# Mutating a nanobody against an Acinetobacter cupin

The target is a cupin type-2 domain-containing protein from Acinetobacter.

Target sequence: MTNQAFQPFKMQAHLIGLHVENFKTTIESIHNKARSQADWIIGLKDFESTQALHGHYWEKHPKGDETLLLLSGKILLSYCDGQFQNIQSVMLQAGEVIVVPQNTWHRLEVHEAGQLMFFTPAQGSKIEKVEGEADV

Starting nanobody (VHH), numbered sequentially along its chain: QVQLQESGGGLVQPGGSLRLSCAASGLFVADVDASWYRQAPGKERELVATTSAADGITQYADSVKGRFTISRDNAKNTVSLQMNSLKPEDTAVYYCNLEFDLLAERYEYWGQGTQVTVSS

Predicted starting complex, target first:
């Protein structure tokens, strides 16, 4: 059992798990394939392309809001209804934060490479492939 | 939503070849780590071959190295396992496994399996 108290970690190799029942924090390796038991995950992602942020998929988080903090770069956030229609978009720029409400289909498209911090429900997310888009 | 359909299993003689295919819908195979597992009767499911989405590196169980090749075809959205020089010990149900990482959550998808029988 590793003692994690007072040990610094690089965010690029870890996820932070927040547990609402006991208010405990876990530090989880990004290489650990086991499913997190946390309620919320905080992470940092360096991204070069839309694929790095899974932007070829619509995603939603039924169990809570998602908060996105863009540290650098430029991302187009699009959201839509349950039939993937009535698409609306907002450009997120460096230093900005946006809240994606729970249970809202959304996707991210990279306009400039950078770093994204995400505060995301750890359970129950759903995905749908974006129609008409191919990944090479 | 995400569905996997395996094909290509069957009965072959020792020394023969088969090509297994896993067709995916609802995701792009270019985005996933892909693996083939097998399970013989009375045995634990074991990893046969895997390929990483990030770097394309492949890994194989020692028992199949040099005989089996995992590959993906992004245009057809399939993952394949080419099996050459088949042995009776390769007899098993073969399963396709795809793992898709979201930023905060990892998804895992399994096919229903395809039987490979190498007659002795």
């Amino acid at each position: 059992m590793t003692n994690q108290a007072f040990q610094p970690f690089k965010m690029q190799a870890h996820l932070i798990g927040l547990h609402v029942e006991n208010f405990k924090t876990t530090i989880e390796s990004i290489h650990n394939k086991a499913r997190s038991q946390a309620d919320w995950i905080i992470g940092l992602k360096d991204f070069e392309s839309t694929q790095a942020l899974h932007g070829h998929y619509w995603e939603k988080h039924p169990k809570g809001d998602e908060t996105l903090l863009l540290l650098s770069g430029k991302i187009l956030l699009s959201y839509c209804d349950g039939q993937f229609q009535n698409i609306q978009s907002v450009m997120l720029q460096a230093g900005e934060v946006i809240v994606v409400p729970q249970n809202t289909w959304h996707r991210l498209e990279v306009h400039e490479a950078g770093q994204l911090m995400f505060f995301t429900p750890a359970q129950g997310s759903k995905i749908e492939k974006v129609e008409g888009e191919a990944d090479v | 939503q995400v569905q996997l359909q395996e094909s290509g299993g069957g009965l072959v003689q020792p020394g023969g070849s088969l090509r297994l295919s896993c067709a995916a819908s609802g995701l792009f195979v270019a985005d996933v780590d892909a693996s083939w597992y097998r399970q013989a009767p009375g045995k634990e499911r074991e990893l046969v071959a895997t390929t990483s989405a990030a770097d394309g590196i492949t890994q194989y169980a020692d028992s199949v190295k040099g005989r089996f090749t995992i590959s993906r075809d992004n245009a057809k959205n399939t993952v394949s396992l080419q099996m050459n020089s088949l042995k009776p010990e390769d007899t098993a149900v073969y399963y396709c496994n795809l793992e898709f990482d979201l930023l905060a959550e990892r998804y895992e998808y399994w096919g229903q399996g395809t039987q490979v029988t190498v007659s002795s």

Every structure and every effect on binding described here is computed, not measured.

## Candidate 1: F28Y + D31Y

Is F28Y + D31Y likely to be harmful to binding?

Prediction: Yes, likely harmful. In the binder's CDR1 loop, F28 lies against target Y57, K129 and E133 through D135, while D31 hydrogen-bonds to target Q51 and Y57. The candidate adds a hydroxyl to one and replaces the other with a bulky ring. It cannot be placed reliably on the target, so the contacts do not show which mutation hurts. The starting sequence remains the working design.

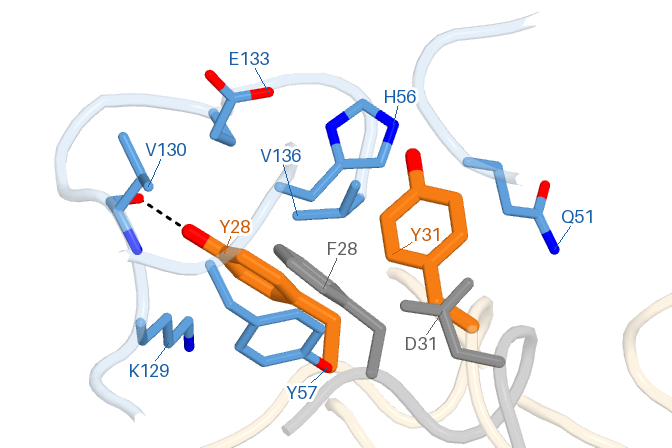
F28Y + D31Y near target Q51, Y57, K129 and E133, with old side chains in gray, new ones in orange and target residues in blue. Throughout, dashed lines are the polar contacts of just the one model drawn; the text goes by what most predictions agree on, which may be fewer bonds.

## Candidate 2: E99D

True or false: would E99D boost the binder's affinity for the target?

Prediction: False; affinity stays about level. E99, in CDR3, forms a salt bridge with target K33, which the shorter aspartate hardly reaches. Meanwhile, binder R106 gains hydrogen bonds to the backbone of target I30 and N32. These may compensate, or the bridge may contribute little. The working design keeps E99.

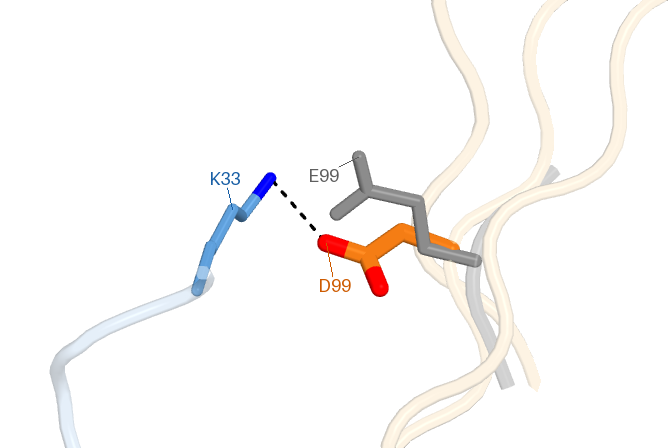
E99D beside target K33.

## Candidate 3: F100L + L103T

Is F100L + L103T expected to increase affinity?

Prediction: No; little change is expected. Both CDR3 side chains shrink. F100 touches target H54, Y57 and I127, whereas leucine keeps only Y57. L103 meets target K45 and F118, whereas threonine keeps only F118. The lost contacts seem dispensable in this setting, but the pair offers no gain and is set aside.

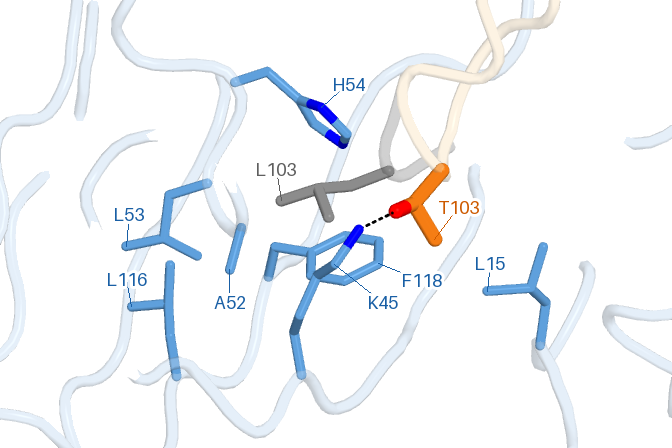
L103T among target K45, H54, L116 and F118.

## Candidate 4: F28L + F100S + R106Y

Does F28L + F100S + R106Y strengthen the binder's hold on the target?

Prediction: No, binding gets weaker. The candidate removes two aromatic rings that rest on target Y57 and replaces the arginine lying against target K33. Losing that much nonpolar packing is a plausible cost, but no dependable model of the complex emerges to confirm it. The working design stands.

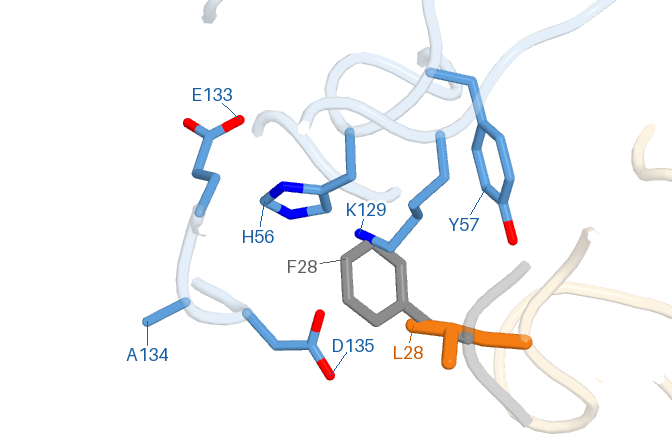
F28L near target Y57, K129, E133 and A134.

## Candidate 5: A30G + L102P

Would A30G + L102P disrupt binding?

Prediction: Yes, binding is weakened. Binder A30 only grazes target Q51, while L102 sits against target H54, E59 and I127. Glycine may loosen CDR1, and proline may distort CDR3 by restricting its backbone. The bound arrangement is uncertain, so both ideas remain conjecture. Neither mutation is kept.

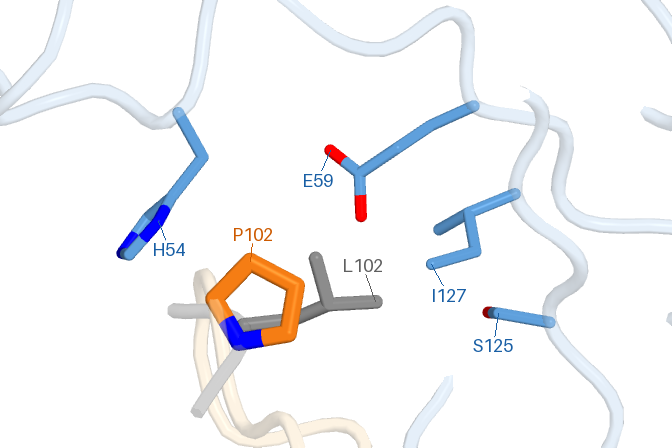
L102P near target H54, E59, S125 and I127.

## Candidate 6: F28Y

Would the F28Y variant bind more weakly than the working design, or more strongly?

Prediction: More strongly, most likely. Tyrosine preserves the packing against target Y57, K129, E133 and A134, along with the main-chain hydrogen bond to Y57. It also hydrogen-bonds to the backbone of target V130 and E133, so the added hydroxyl probably explains the gain, despite a few lost CDR3 contacts. In hindsight, D31Y looks responsible for candidate 1's decline. F28Y enters the working design.

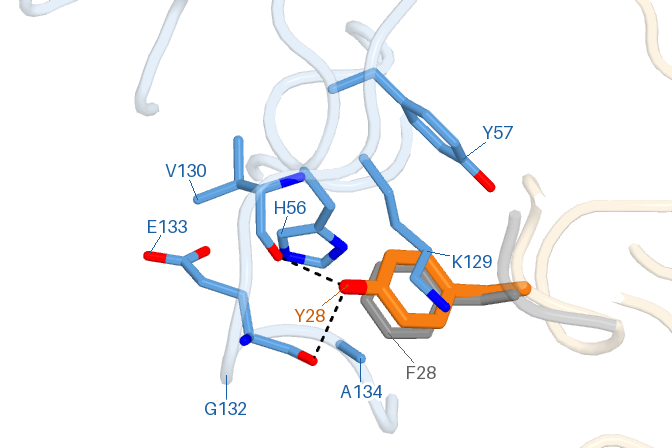
F28Y with target Y57, K129, V130, G132 and E133.

## Candidate 7: F100P + D101G + L102R

Is F100P + D101G + L102R likely to harm binding?

Prediction: Yes, likely very harmful. These consecutive CDR3 residues cover target H54, Y57 and I127, with the D101 backbone hydrogen-bonding to H54. The mutations alter the loop's flexibility and charge while removing two large hydrophobic side chains. No convincing bound structure results, and the blame cannot be divided. The candidate is dropped.

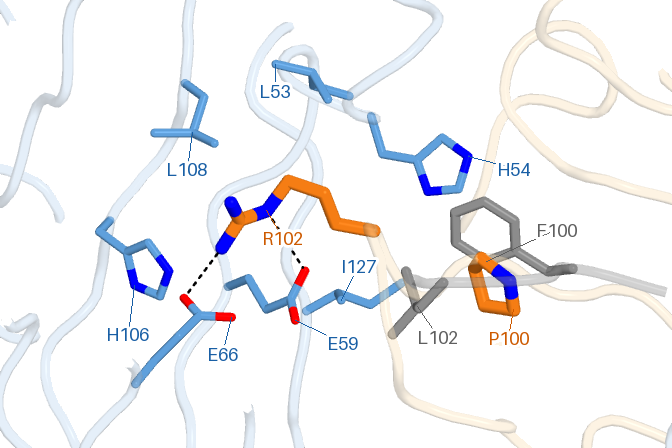
F100P + L102R near target H54, E59, E66 and I127.

## Candidate 8: L27F + E99D + L102P

True or false: would L27F + E99D + L102P raise affinity?

Prediction: False; affinity goes down. In the working design, L27 touches target Y57, E99 pairs with target K33, and L102 meets target H54 and I127. The candidate's own contacts are too uncertain to read. E99D was neutral alone and L102P now features in two declines, which makes proline a suspect, although L27F is untested alone. Nothing carries forward.

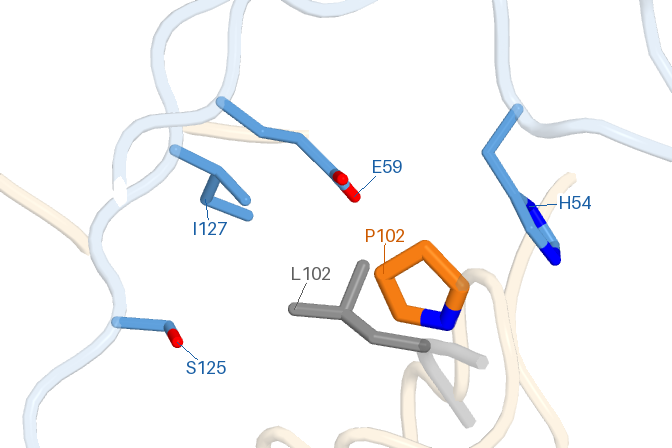
L102P beside target H54, E59, S125 and I127.

## Candidate 9: A54E + L102T

Is A54E + L102T expected to increase affinity?

Prediction: Yes, an increase is expected. The smaller, polar T102 gives up leucine's contact with target I127, keeps H54, adds E59 and hydrogen-bonds through its backbone to K33. Binder D31 also gains a hydrogen bond to target H56. Binder position 54, in CDR2, makes no lasting contact before or after, so L102T is the likelier contributor, though it is not isolated. Both mutations join the working design.

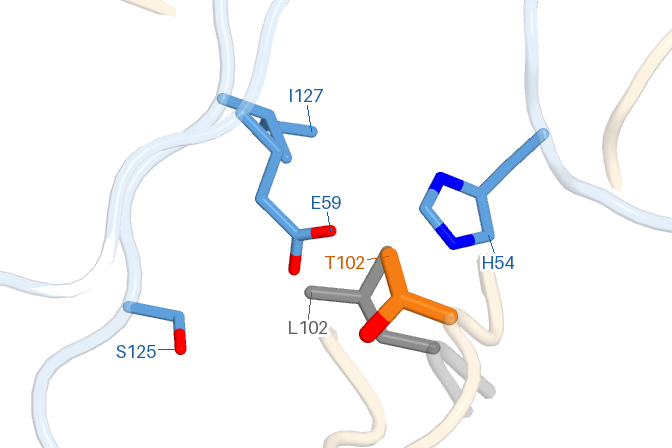
L102T with target H54, E59, S125 and I127.

## Candidate 10: D31R

Does D31R tighten the binder's grip?

Prediction: No, binding gets much weaker. D31 hydrogen-bonds to target Q51, H56 and Y57. Arginine keeps the first two bonds, loses the third and extends to target E133 and D135. Those extra contacts bring no net benefit, suggesting that a short acidic side chain suits this polar cluster better. Binder R106 also approaches the like-charged target K33, possibly adding repulsion. D31 stays.

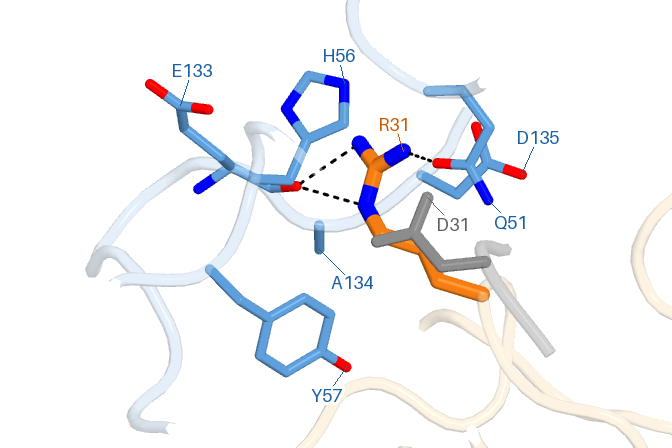
D31R among target Q51, H56, Y57, E133 and D135.

## Candidate 11: F100Y + A104G + Y107D

Would F100Y + A104G + Y107D disrupt binding?

Prediction: Yes, binding is severely disrupted. In CDR3, the candidate adds a hydroxyl to the ring beside target H54, Y57 and I127, and removes the methyl resting on target T120. It also substitutes an acid for Y107, which contacts target I127 and the S125 backbone. Its placement is unresolved, leaving the cause open. The working design is unchanged.

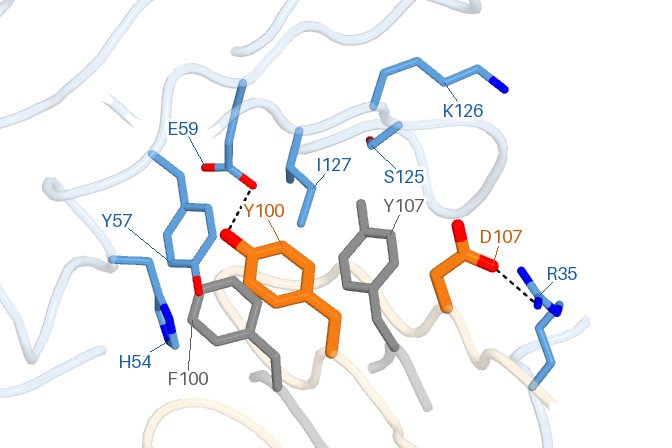
F100Y + Y107D near target H54, Y57, S125 and I127.

## Candidate 12: F100W + L103F + Y109F

Would F100W + L103F + Y109F make binding weaker than in the working design, or stronger?

Prediction: Much weaker, most likely. W100 retains phenylalanine's partners, and binder position 109 loses only a marginal touch on target I127. F103 leaves target K45 and reaches L53, L108 and L116. Elsewhere, hydrogen bonds from binder D31 to target H56 and from binder Y107 to target S125 disappear. The added bulk may shift the loops, though no single mutation can be blamed. All are discarded.

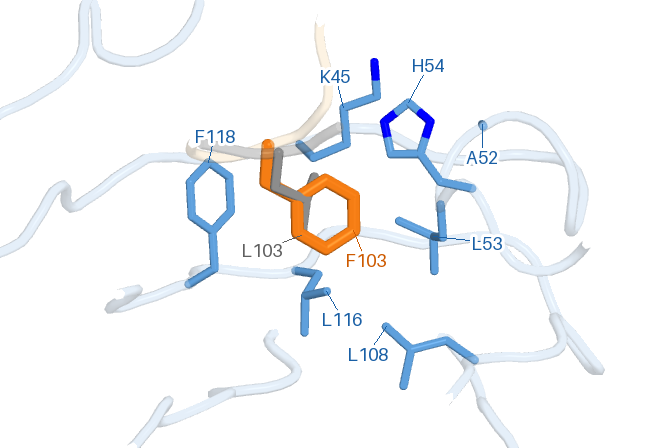
L103F among target K45, L53, L108, L116 and F118.

## Candidate 13: F100L + R106V + Y107H

Is F100L + R106V + Y107H likely to be harmful to binding?

Prediction: No, likely highly beneficial. L100 releases target H54 but keeps Y57 and I127. V106 settles against target K33 and A34, which arginine only brushed. H107 lies against target S125 and I127, without tyrosine's hydrogen bond. Binder D101 also gains a salt bridge to target K33, perhaps because a nearby positive charge is gone. F100L appeared in the neutral candidate 3, hinting that the other mutations matter more, but none is isolated. All three enter the working design.

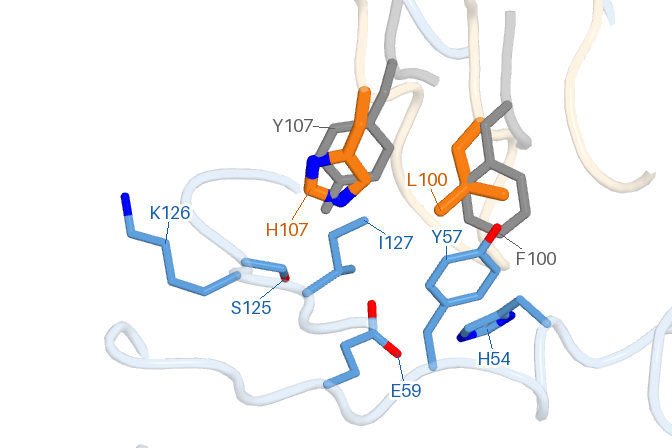
F100L + Y107H near target H54, Y57, S125 and I127.

## Candidate 14: D31H + L103T

True or false: would D31H + L103T boost affinity?

Prediction: False; affinity falls sharply. Histidine keeps aspartate's hydrogen bond to target Y57 but loses those to Q51 and H56. T103 holds only target F118, giving up packing with K45 and H54 and a main-chain bond to K33. Earlier tolerance of L103T points toward D31H, but L103 now has more contacts to lose, so both may contribute. Neither is adopted.

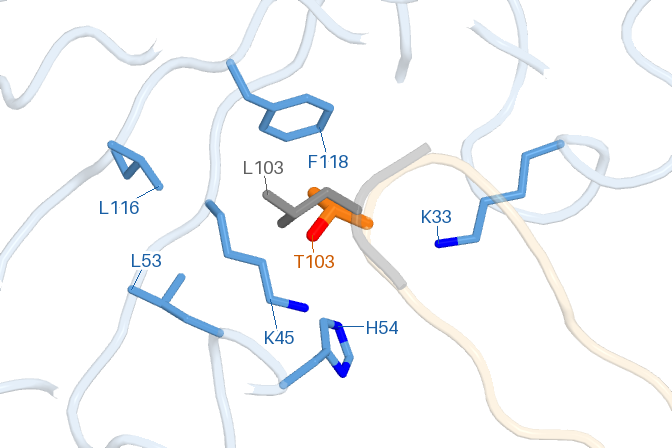
L103T near target K33, K45, H54 and F118.

## Candidate 15: A104F + V106I + Y109S

Is A104F + V106I + Y109S expected to increase affinity?

Prediction: No; a large decrease is expected. Binder A104 fits against target I41 and T120, and phenylalanine extends further to H54, E59, H61 and F118. I106 keeps valine's partners, while binder position 109 had little contact to lose. A bulky ring crowding a partly polar site is thus the likeliest explanation, though unproven. The working design stands.

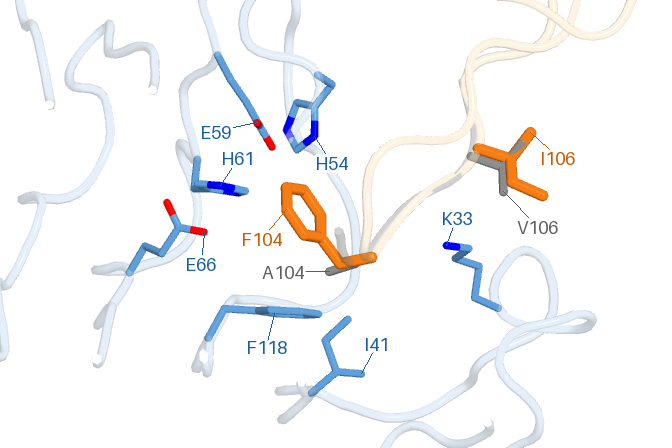
A104F + V106I with target K33, I41, H54, E59, H61 and F118.

## Candidate 16: L100V + T102Q

Does L100V + T102Q strengthen the binder's hold?

Prediction: No, binding gets far weaker. V100 still touches target Y57 and I127, and Q102 keeps threonine's contacts while adding target E59 and I127. These local contacts do not explain the drop. In CDR1, however, Y28 loses a hydrogen bond to target G132 and D31 loses one to target Y57, so the binder may sit differently. The pair is rejected.

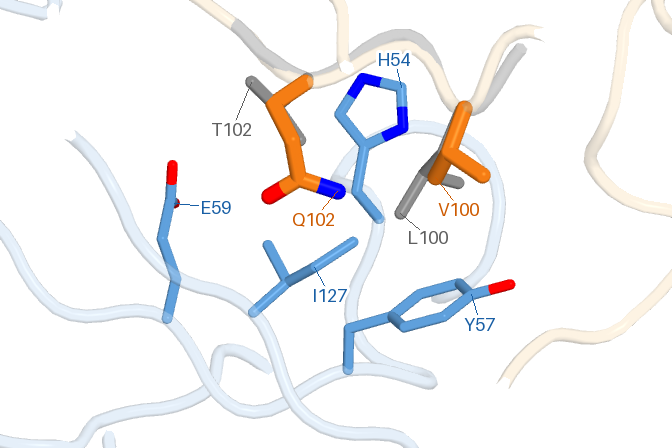
L100V + T102Q beside target H54, Y57, E59 and I127.

## The resulting design and what this target wants

The best design is candidate 13, which carries F28Y + A54E + F100L + L102T + R106V + Y107H. It is predicted to bind far better than the starting nanobody, and its interface is modelled with confidence.

Final sequence: QVQLQESGGGLVQPGGSLRLSCAASGLYVADVDASWYRQAPGKERELVATTSAEDGITQYADSVKGRFTISRDNAKNTVSLQMNSLKPEDTAVYYCNLELDTLAEVHEYWGQGTQVTVSS

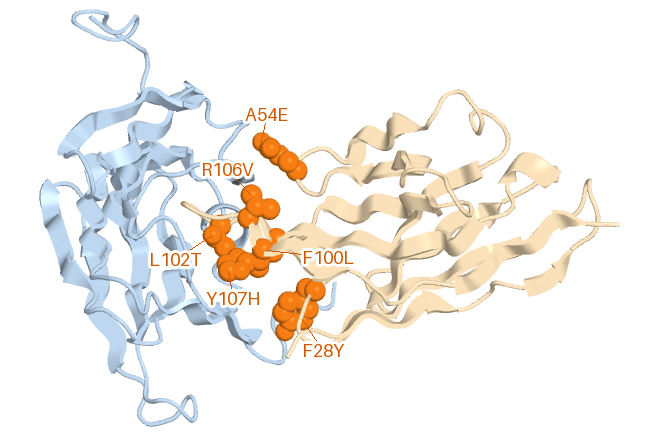
The whole final complex, with the target in pale blue, the binder in pale orange and side chains that differ from the start as orange spheres.

The predictions favor an interface carried by CDR1 and CDR3. The clearest evidence comes from single mutations in CDR1. Binder position 28 benefits from tyrosine, whose ring packs against target Y57 while its hydroxyl can reach the target backbone around V130 to E133. Position 31 favors a short aspartate bonded to target Q51, H56 and Y57.

In CDR3, where the evidence comes mostly from combinations, the predictions favor modest side chains: leucine at 100 against target Y57 and I127, threonine at 102 against H54, leucine at 103 against K45 and F118, and alanine at 104 against I41 and T120. Target K33 is held by binder D101, V106 and the backbone of T102 and L103. Binder E105, never varied, hydrogen-bonds to target G124 and S125, with binder H107 packed alongside.

The predictions argue against larger residues at binder position 31, proline in the middle of CDR3, aromatic bulk at 103 or 104 and, more tentatively, positive charge near target K33. They favor preserving the existing hydrogen bonds of CDR1 over simply touching more of the target.